Swapping residues in a minibinder against a PTS EIIA domain

The target is a PTS EIIA type-4 domain-containing protein from Bacillota.

Target sequence: MLGIVVCTHSNFAAGIHDALTMIAGPQDDFEVMGFQTGEDMLEYSERLKAIAQRFEDRKQPYVFVVDLFGATPFNASAAALSAFDTTVISGVNLPLLLELVLQREHAQDIPALLETAVQSAKDSIQLVKMREMFNTKG

Starting binder: SEEAREEAMEKIFELNAFMLELIEMLESGKDADGNPLSAEDRAELKKELREADEETQEVPKEFGL

Here is the predicted structure of the unmutated complex.
């Protein structure tokens, strides 16, 4: 089963995990690691590498998911994972994580799962103008 | 645009490769020539790592992302 590691600024990882749990229930092989104010990037990266190493030791596939492309959680993850054959997805949202946790139990093609989850996450974002919403003819 | 995104990714990759080199020196305790790092060398490398991380964070803004 695909392991999932969510790395974000501050407590966002914990908050989005809580929201995921509300919708999909408790999840095994799902870890969160927020980057806190005043924390050293190198120490943070070492903690991330330890998580990745546990999945590597179990020969278990996994993915890192971060909040912002090019920000500290992304950069620390890239450094931590440099020796491993794995993937980082940026721009985490709740639909992304829902797709990953709901589909990982049945997935036979992990790269395809990740690509589909990224597309679903992008498609989930809708700009809805309230005037147009109420003008729909039934 | 796709061109802007690709250029941003290339620059982030280059900065991350540089950060990885700095991290490897800090972990090994040796510079690129194999010479031991002094305490001053380690402090400078940590400063460079922090600066590279900060520069990387600005790349998406530079490309309108």
């Amino acid at each position: 089963m695909l392991g999932i590691v969510v790395c974000t600024h501050s407590n966002f990882a914990a908050g989005i995990h809580d929201a995921l749990t509300m919708i999909a229930g408790p999840q095994d092989d799902f870890e969160v690691m927020g980057f806190q104010t005043g924390e050293d990037m190198l120490e943070y990266s070492e903690r991330l590498k330890a998580i990745a190493q546990r999945f590597e030791d179990r020969k278990q596939p996994y993915v890192f998911v971060v909040d912002l492309f090019g920000a500290t959680p992304f950069n620390a993850s890239a450094a931590a994972l440099s020796a491993f054959d794995t993937t980082v997805i940026s721009g985490v949202n709740l639909p992304l994580l829902l797709e990953l946790v709901l589909q990982r139990e049945h997935a036979q093609d992990i790269p395809a799962l990740l690509e589909t989850a990224v597309q679903s996450a992008k498609d989930s974002i809708q700009l809805v103008k309230m005037r147009e919403m109420f003008n729909t003819k039934g | 645009s796709e061109e802007a995104r690709e250029e941003a990714m290339e620059k982030i990759f280059e900065l991350n490769a540089f950060m990885l080199e700095l991290i490897e020196m800090l972990e090994s305790g040796k510079d690129a020539d194999g010479n031991p790092l002094s305490a001053e060398d380690r402090a400078e490398l940590k400063k460079e790592l922090r600066e590279a991380d900060e520069e990387t964070q600005e790349v998406p803004k530079e490309f309108g992302l």

All structures and binding changes here come from a computational model's assessment of predicted interfaces, not from measurements.

1. The starting binder has no reliable pose, so its L49, in helix 2, has no known partner. What does L49R do? Predicted binding is reduced, and the start remains the incumbent. The mutant also lacks a dependable pose, so contacts cannot explain the drop.

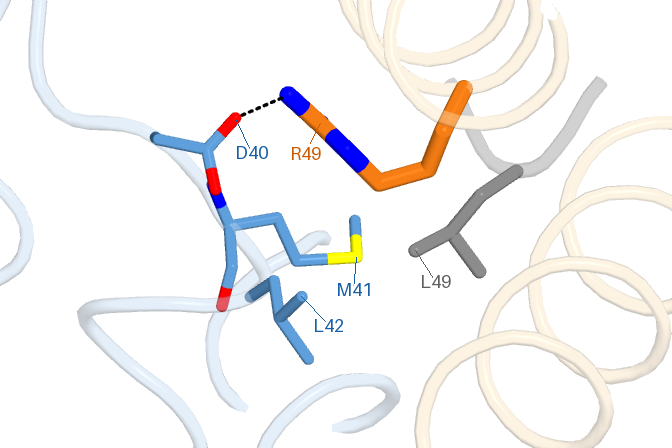
L49R near target D40, M41 and L42, with the old side chain gray, the new one orange and target residues blue. In every panel, a dashed line is a polar contact in that particular model; a bond that most other predictions lack is treated as absent in the text.

2. Binder L20, in helix 1, likewise has no defined contacts. How does L20I fare? Predicted affinity increases, making this mutant the incumbent. A pose emerges with I20 against target A79 and S82. Isoleucine branches closer to the backbone than leucine, which may suit this patch of small side chains.

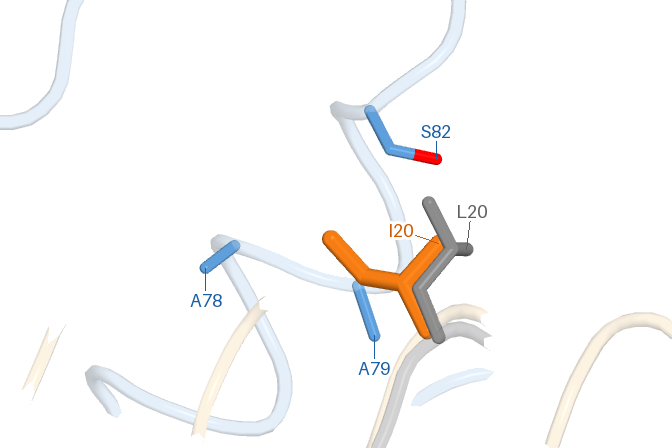
L20I with target A78, A79 and S82.

3. Binder N16 hydrogen-bonds to target N75, and E27 grazes target K49. Binder Q57 meets target G70 backbone to backbone, rests on A71 and hydrogen-bonds to T72. What follows from N16D+E27A+Q57R? Predicted binding is far weaker, and the incumbent stays. The pose becomes uncertain, perhaps because charges replace neutral hydrogen-bonding groups, though no swap is isolated.

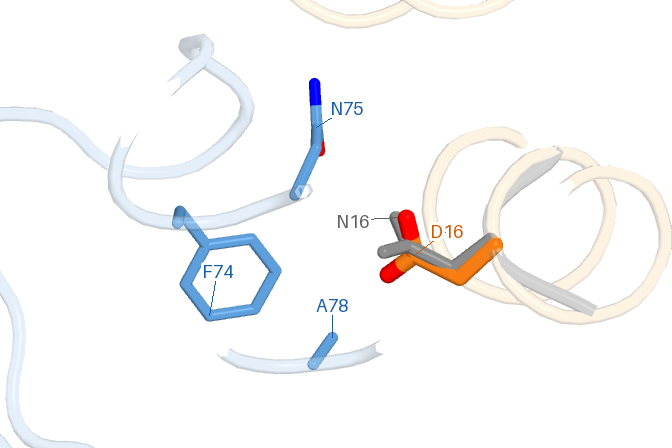
N16D, overlaid on the earlier pose, with target F74, N75 and A78.

4. Binder I20 lies on target A79 and S82, L26 on target L42, and L49 on target M41. What about I20V+L26N+L49Q? The mutant is much less likely to bind, by the model, and is dropped. No clear pose survives. Shrinking one hydrophobic side chain and making the others polar probably strips away too much packing.

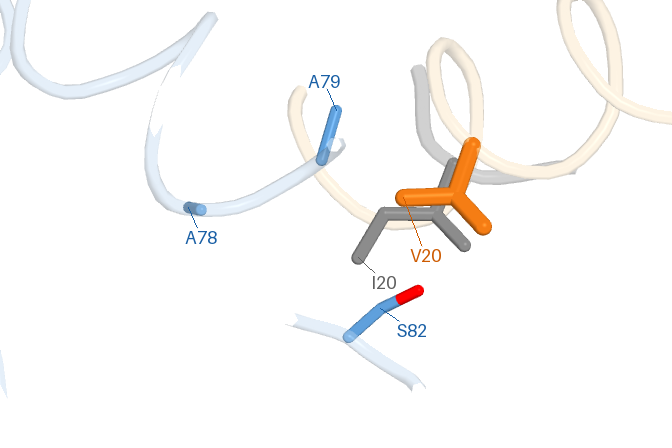
I20V with target A78, A79 and S82.

5. Binder I12 touches target F69 and G70, while the terminal L65 has no lasting contact. What does I12V+L65V do? It is predicted to boost binding and becomes the incumbent. V12 touches target F69 and F74, V65 remains free, and binder M19 and D53 stop packing against target M41. Valine may fit better between the aromatic rings, but the swaps share the credit.

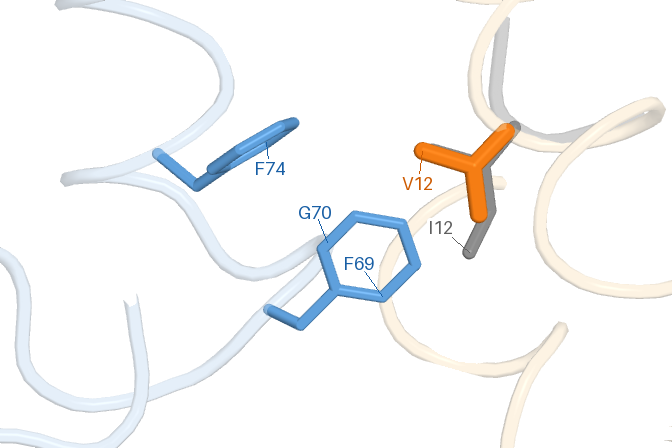
I12V with target F69, G70 and F74.

6. Binder M9 rests on target F69, and N16 bonds to target N75. How does M9F+N16S compare? Predicted affinity falls sharply, so the incumbent stands. The model cannot place this mutant reliably. Serine may be too short to reach N75, or the new ring may crowd F69.

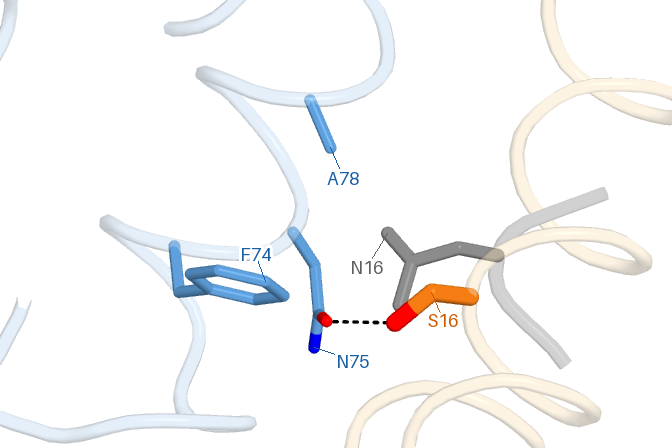
N16S with target F74, N75 and A78.

7. Binder V12 sits against target F69 and F74, and T56 against target G70 and N75. What comes of V12R+T56S? Predicted binding is greatly reduced, and the mutant is discarded. Its pose is unresolved. A long, charged arginine plausibly fits badly in valine's snug nonpolar site, although T56S could contribute.

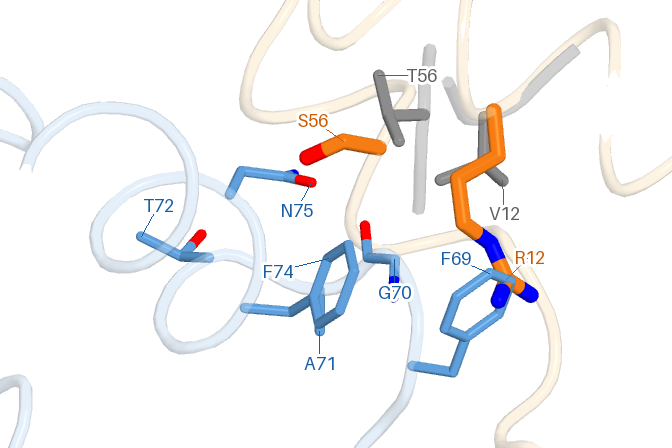
V12R+T56S, overlaid on the earlier pose, with target F69, G70, F74 and N75.

8. Binder M9 and F13 both contact target F69, and E27 brushes target K49. What is the effect of M9L+F13L+E27D? These swaps are predicted to diminish binding severely and are not kept. They are chemically mild, yet no trustworthy pose remains, and the contacts do not reveal why.

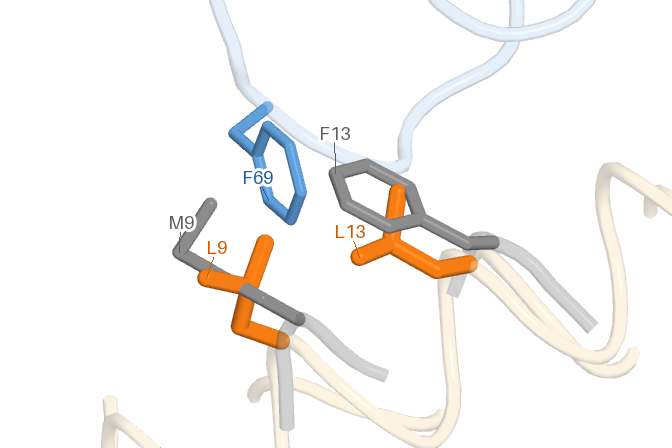
M9L+F13L with target F69.

9. Binder D53 hydrogen-bonds to target T72 and N75, while V12 touches target F69 and F74, and T56 target G70 and N75. How does V12W+D53Y+T56Q fare? Predicted binding is much weaker, leaving the incumbent in place. There is no firm pose. Every new side chain is larger, suggesting crowding, and tyrosine is unlikely to reproduce aspartate's bonds.

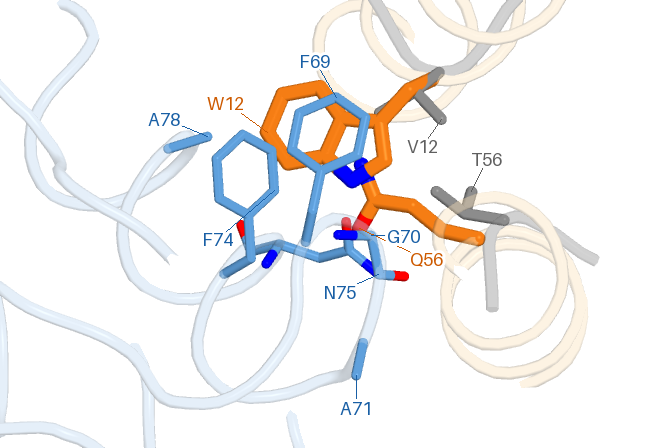
V12W+T56Q, overlaid on the earlier pose, with target F69, G70, F74 and N75.

10. Binder I20 covers target A79 and S82, and L49 covers target M41. What happens with I20Y+L49A? Predicted affinity decreases steeply, and the incumbent holds. Y20 keeps only S82, while A49 just skims target M41 and L42. Binder M19 gains target M41, K46 gains target L42, and E27 forms a salt bridge with target K49, but these apparently cannot offset the poorer hydrophobic fit.

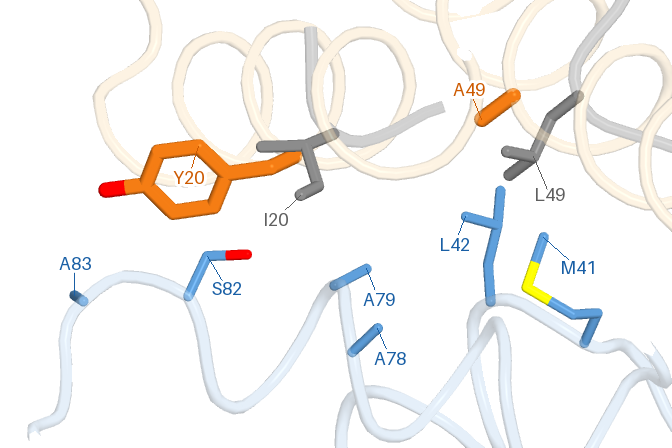
I20Y+L49A with target M41, L42, A79 and S82.

11. Binder M9 leans on target F69, and T56 on target G70 and N75. What does M9E+T56A bring? The mutant is more likely to bind, by the model, and takes over as incumbent. E9 still contacts F69, A56 only grazes its partners, and binder Q57 loses its bond to target T72. Alanine may ease a tight spot and favor the helix, but the contacts show no obvious gain.

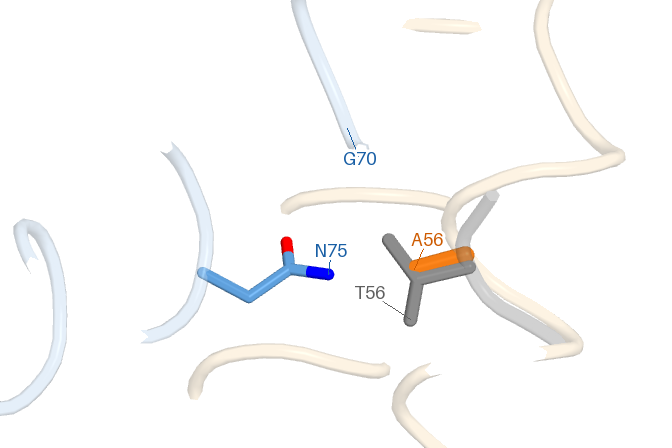
T56A with target G70 and N75.

12. Binder N16 still hydrogen-bonds to target N75. What does N16D do alone? Predicted binding is drastically reduced, so asparagine stays. D16 touches target N75 and A78 without the hydrogen bond. Aspartate has nearly the same shape but cannot donate a hydrogen bond from its side chain, and its charge is probably costly to bury. This swap may also account for much of the loss in mutant 3.

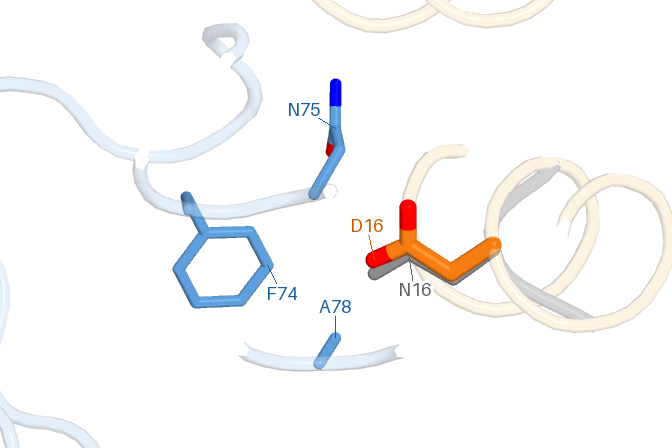
N16D with target F74, N75 and A78.

13. In the binder's helix 2, K46 and E62 have no stable partners, and P60 grazes target F69. How does K46R+P60A+E62K compare? Predicted binding is improved, giving a new incumbent. R46 forms a salt bridge with target D40, A60 and binder V65 settle against target F69, and K62 stays free. Binder V12 loses target F74. The salt bridge and the removal of a helix-disrupting proline are both plausible contributors.

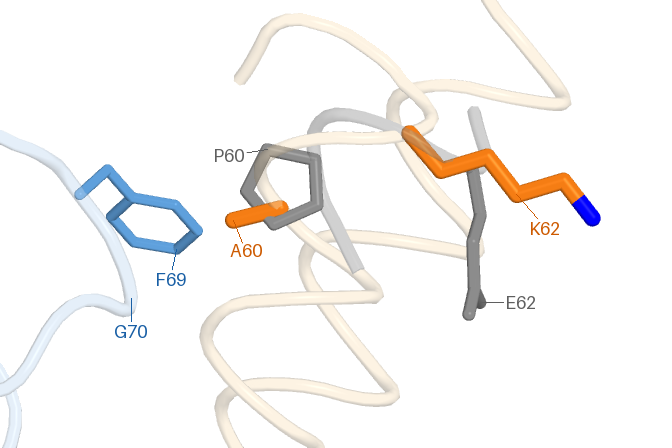
P60A+E62K with target F69 and G70.

14. Binder E9 contacts target F69, E21 has no steady partner, and E27 lies near the similarly charged target E46. What about E9R+E21S+E27K? Predicted binding is stronger, and all three swaps carry forward. R9 keeps F69 and S21 stays free. K27 packs against target E46 and forms a salt bridge with it, despite the positive target K49 nearby. Turning repulsion into attraction is the likeliest reason, though it is not tested alone.

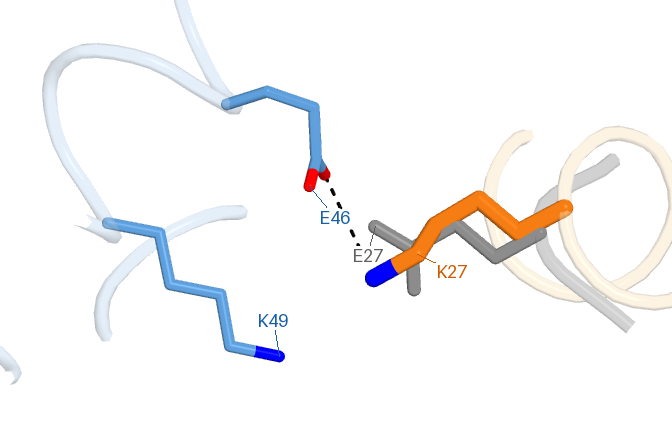
E27K with target E46 and K49.

15. Binder F13 touches target F69, while Q57 has a backbone bond to target G70 and rests on A71. What does F13G+Q57A change? Predicted binding is essentially unchanged, and the incumbent is retained. G13 loses its contact, but A57 preserves both interactions, as a backbone bond needs no particular side chain. The F13 ring seems dispensable here, perhaps because other residues still surround F69.

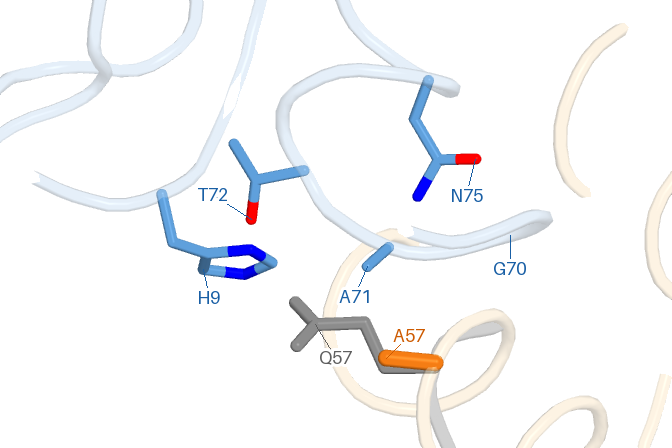
Q57A with target G70, A71 and T72.

16. Binder N16 bonds to target N75, and binder K27 and R46 form salt bridges with target E46 and D40, respectively. What follows from N16A+K27Y+R46E? Predicted affinity drops heavily, and the swaps are set aside. Binder positions 16 and 46 lose their contacts, and Y27 merely brushes target E46. Binder I20 gains target A78, evidently too little to replace the polar links.

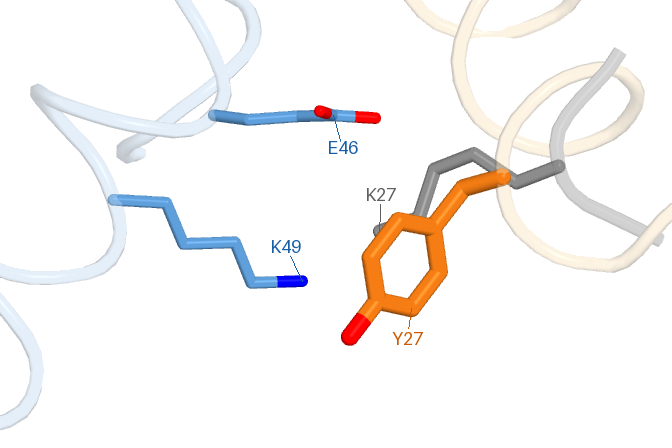
K27Y with target E46 and K49.

17. Binder I20 sits on target A79 and S82, while D53 packs against target M41 and T72 and hydrogen-bonds to T72 and N75. How does I20M+D53R fare? By the model, it is far less likely to bind, and the incumbent remains. The pose is no longer dependable. Arginine probably cannot fill aspartate's compact hydrogen-accepting role, and methionine may fit less well than isoleucine.

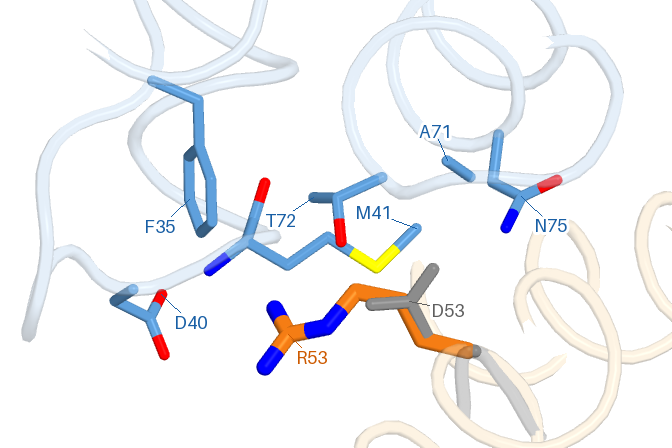
D53R, overlaid on the earlier pose, with target M41, T72 and N75.

18. Binder N16 pairs with target N75, R46 with target D40, and V65 touches target F69. What does N16F+R46S+V65K do? It is predicted to diminish binding greatly and is not adopted. No convincing pose is found. Phenylalanine cannot make asparagine's hydrogen bond, nor serine a salt bridge, so the losses probably compound.

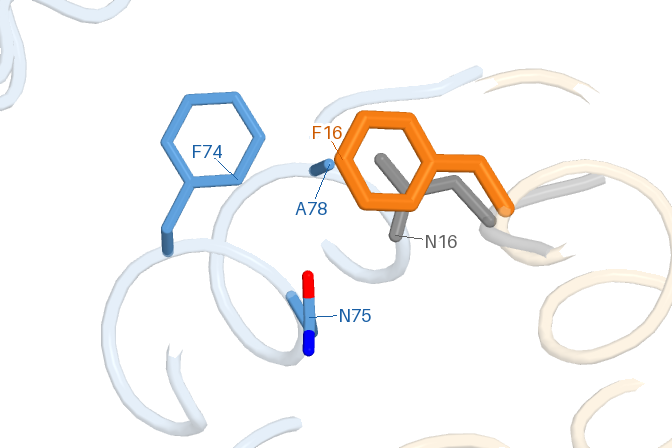
N16F with target F74, N75 and A78.

Mutant 14 is the best design overall, with a confidently modelled interface and far stronger predicted binding than the start.

Final binder: SEEAREEAREKVFELNAFMISLIEMLKSGKDADGNPLSAEDRAELRKELREADEEAQEVAKKFGV

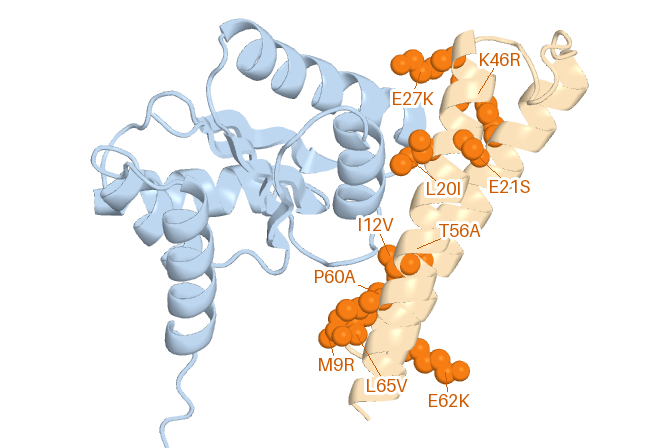
The final complex, with the target pale blue, the binder pale orange and side chains that differ from the start as orange spheres.

The predictions favor a binder that meets target N75 and T72 with compact hydrogen-bonding side chains, N16 and D53. Every mutant altering either is predicted to be far weaker, although only N16D is tested alone. They also favor aliphatic packing around this polar center: isoleucine at binder position 20 against target A79 and S82, M19 and L49 against target M41, and I23 and L26 against target L42.

Near target F69 and G70, the model prefers small residues, with valine at binder position 12 and alanine at 56 and 60. Position 9 accepts either charge, and the side chains at 13 and 57 appear less important. Positive residues at binder positions 27 and 46 complement target E46 and D40, though that evidence comes from combined swaps. The predictions argue against replacing N16 or D53, putting bulk at 12, 20 or 56, trading away the leucines at 26 and 49, or placing acids opposite the target's acids.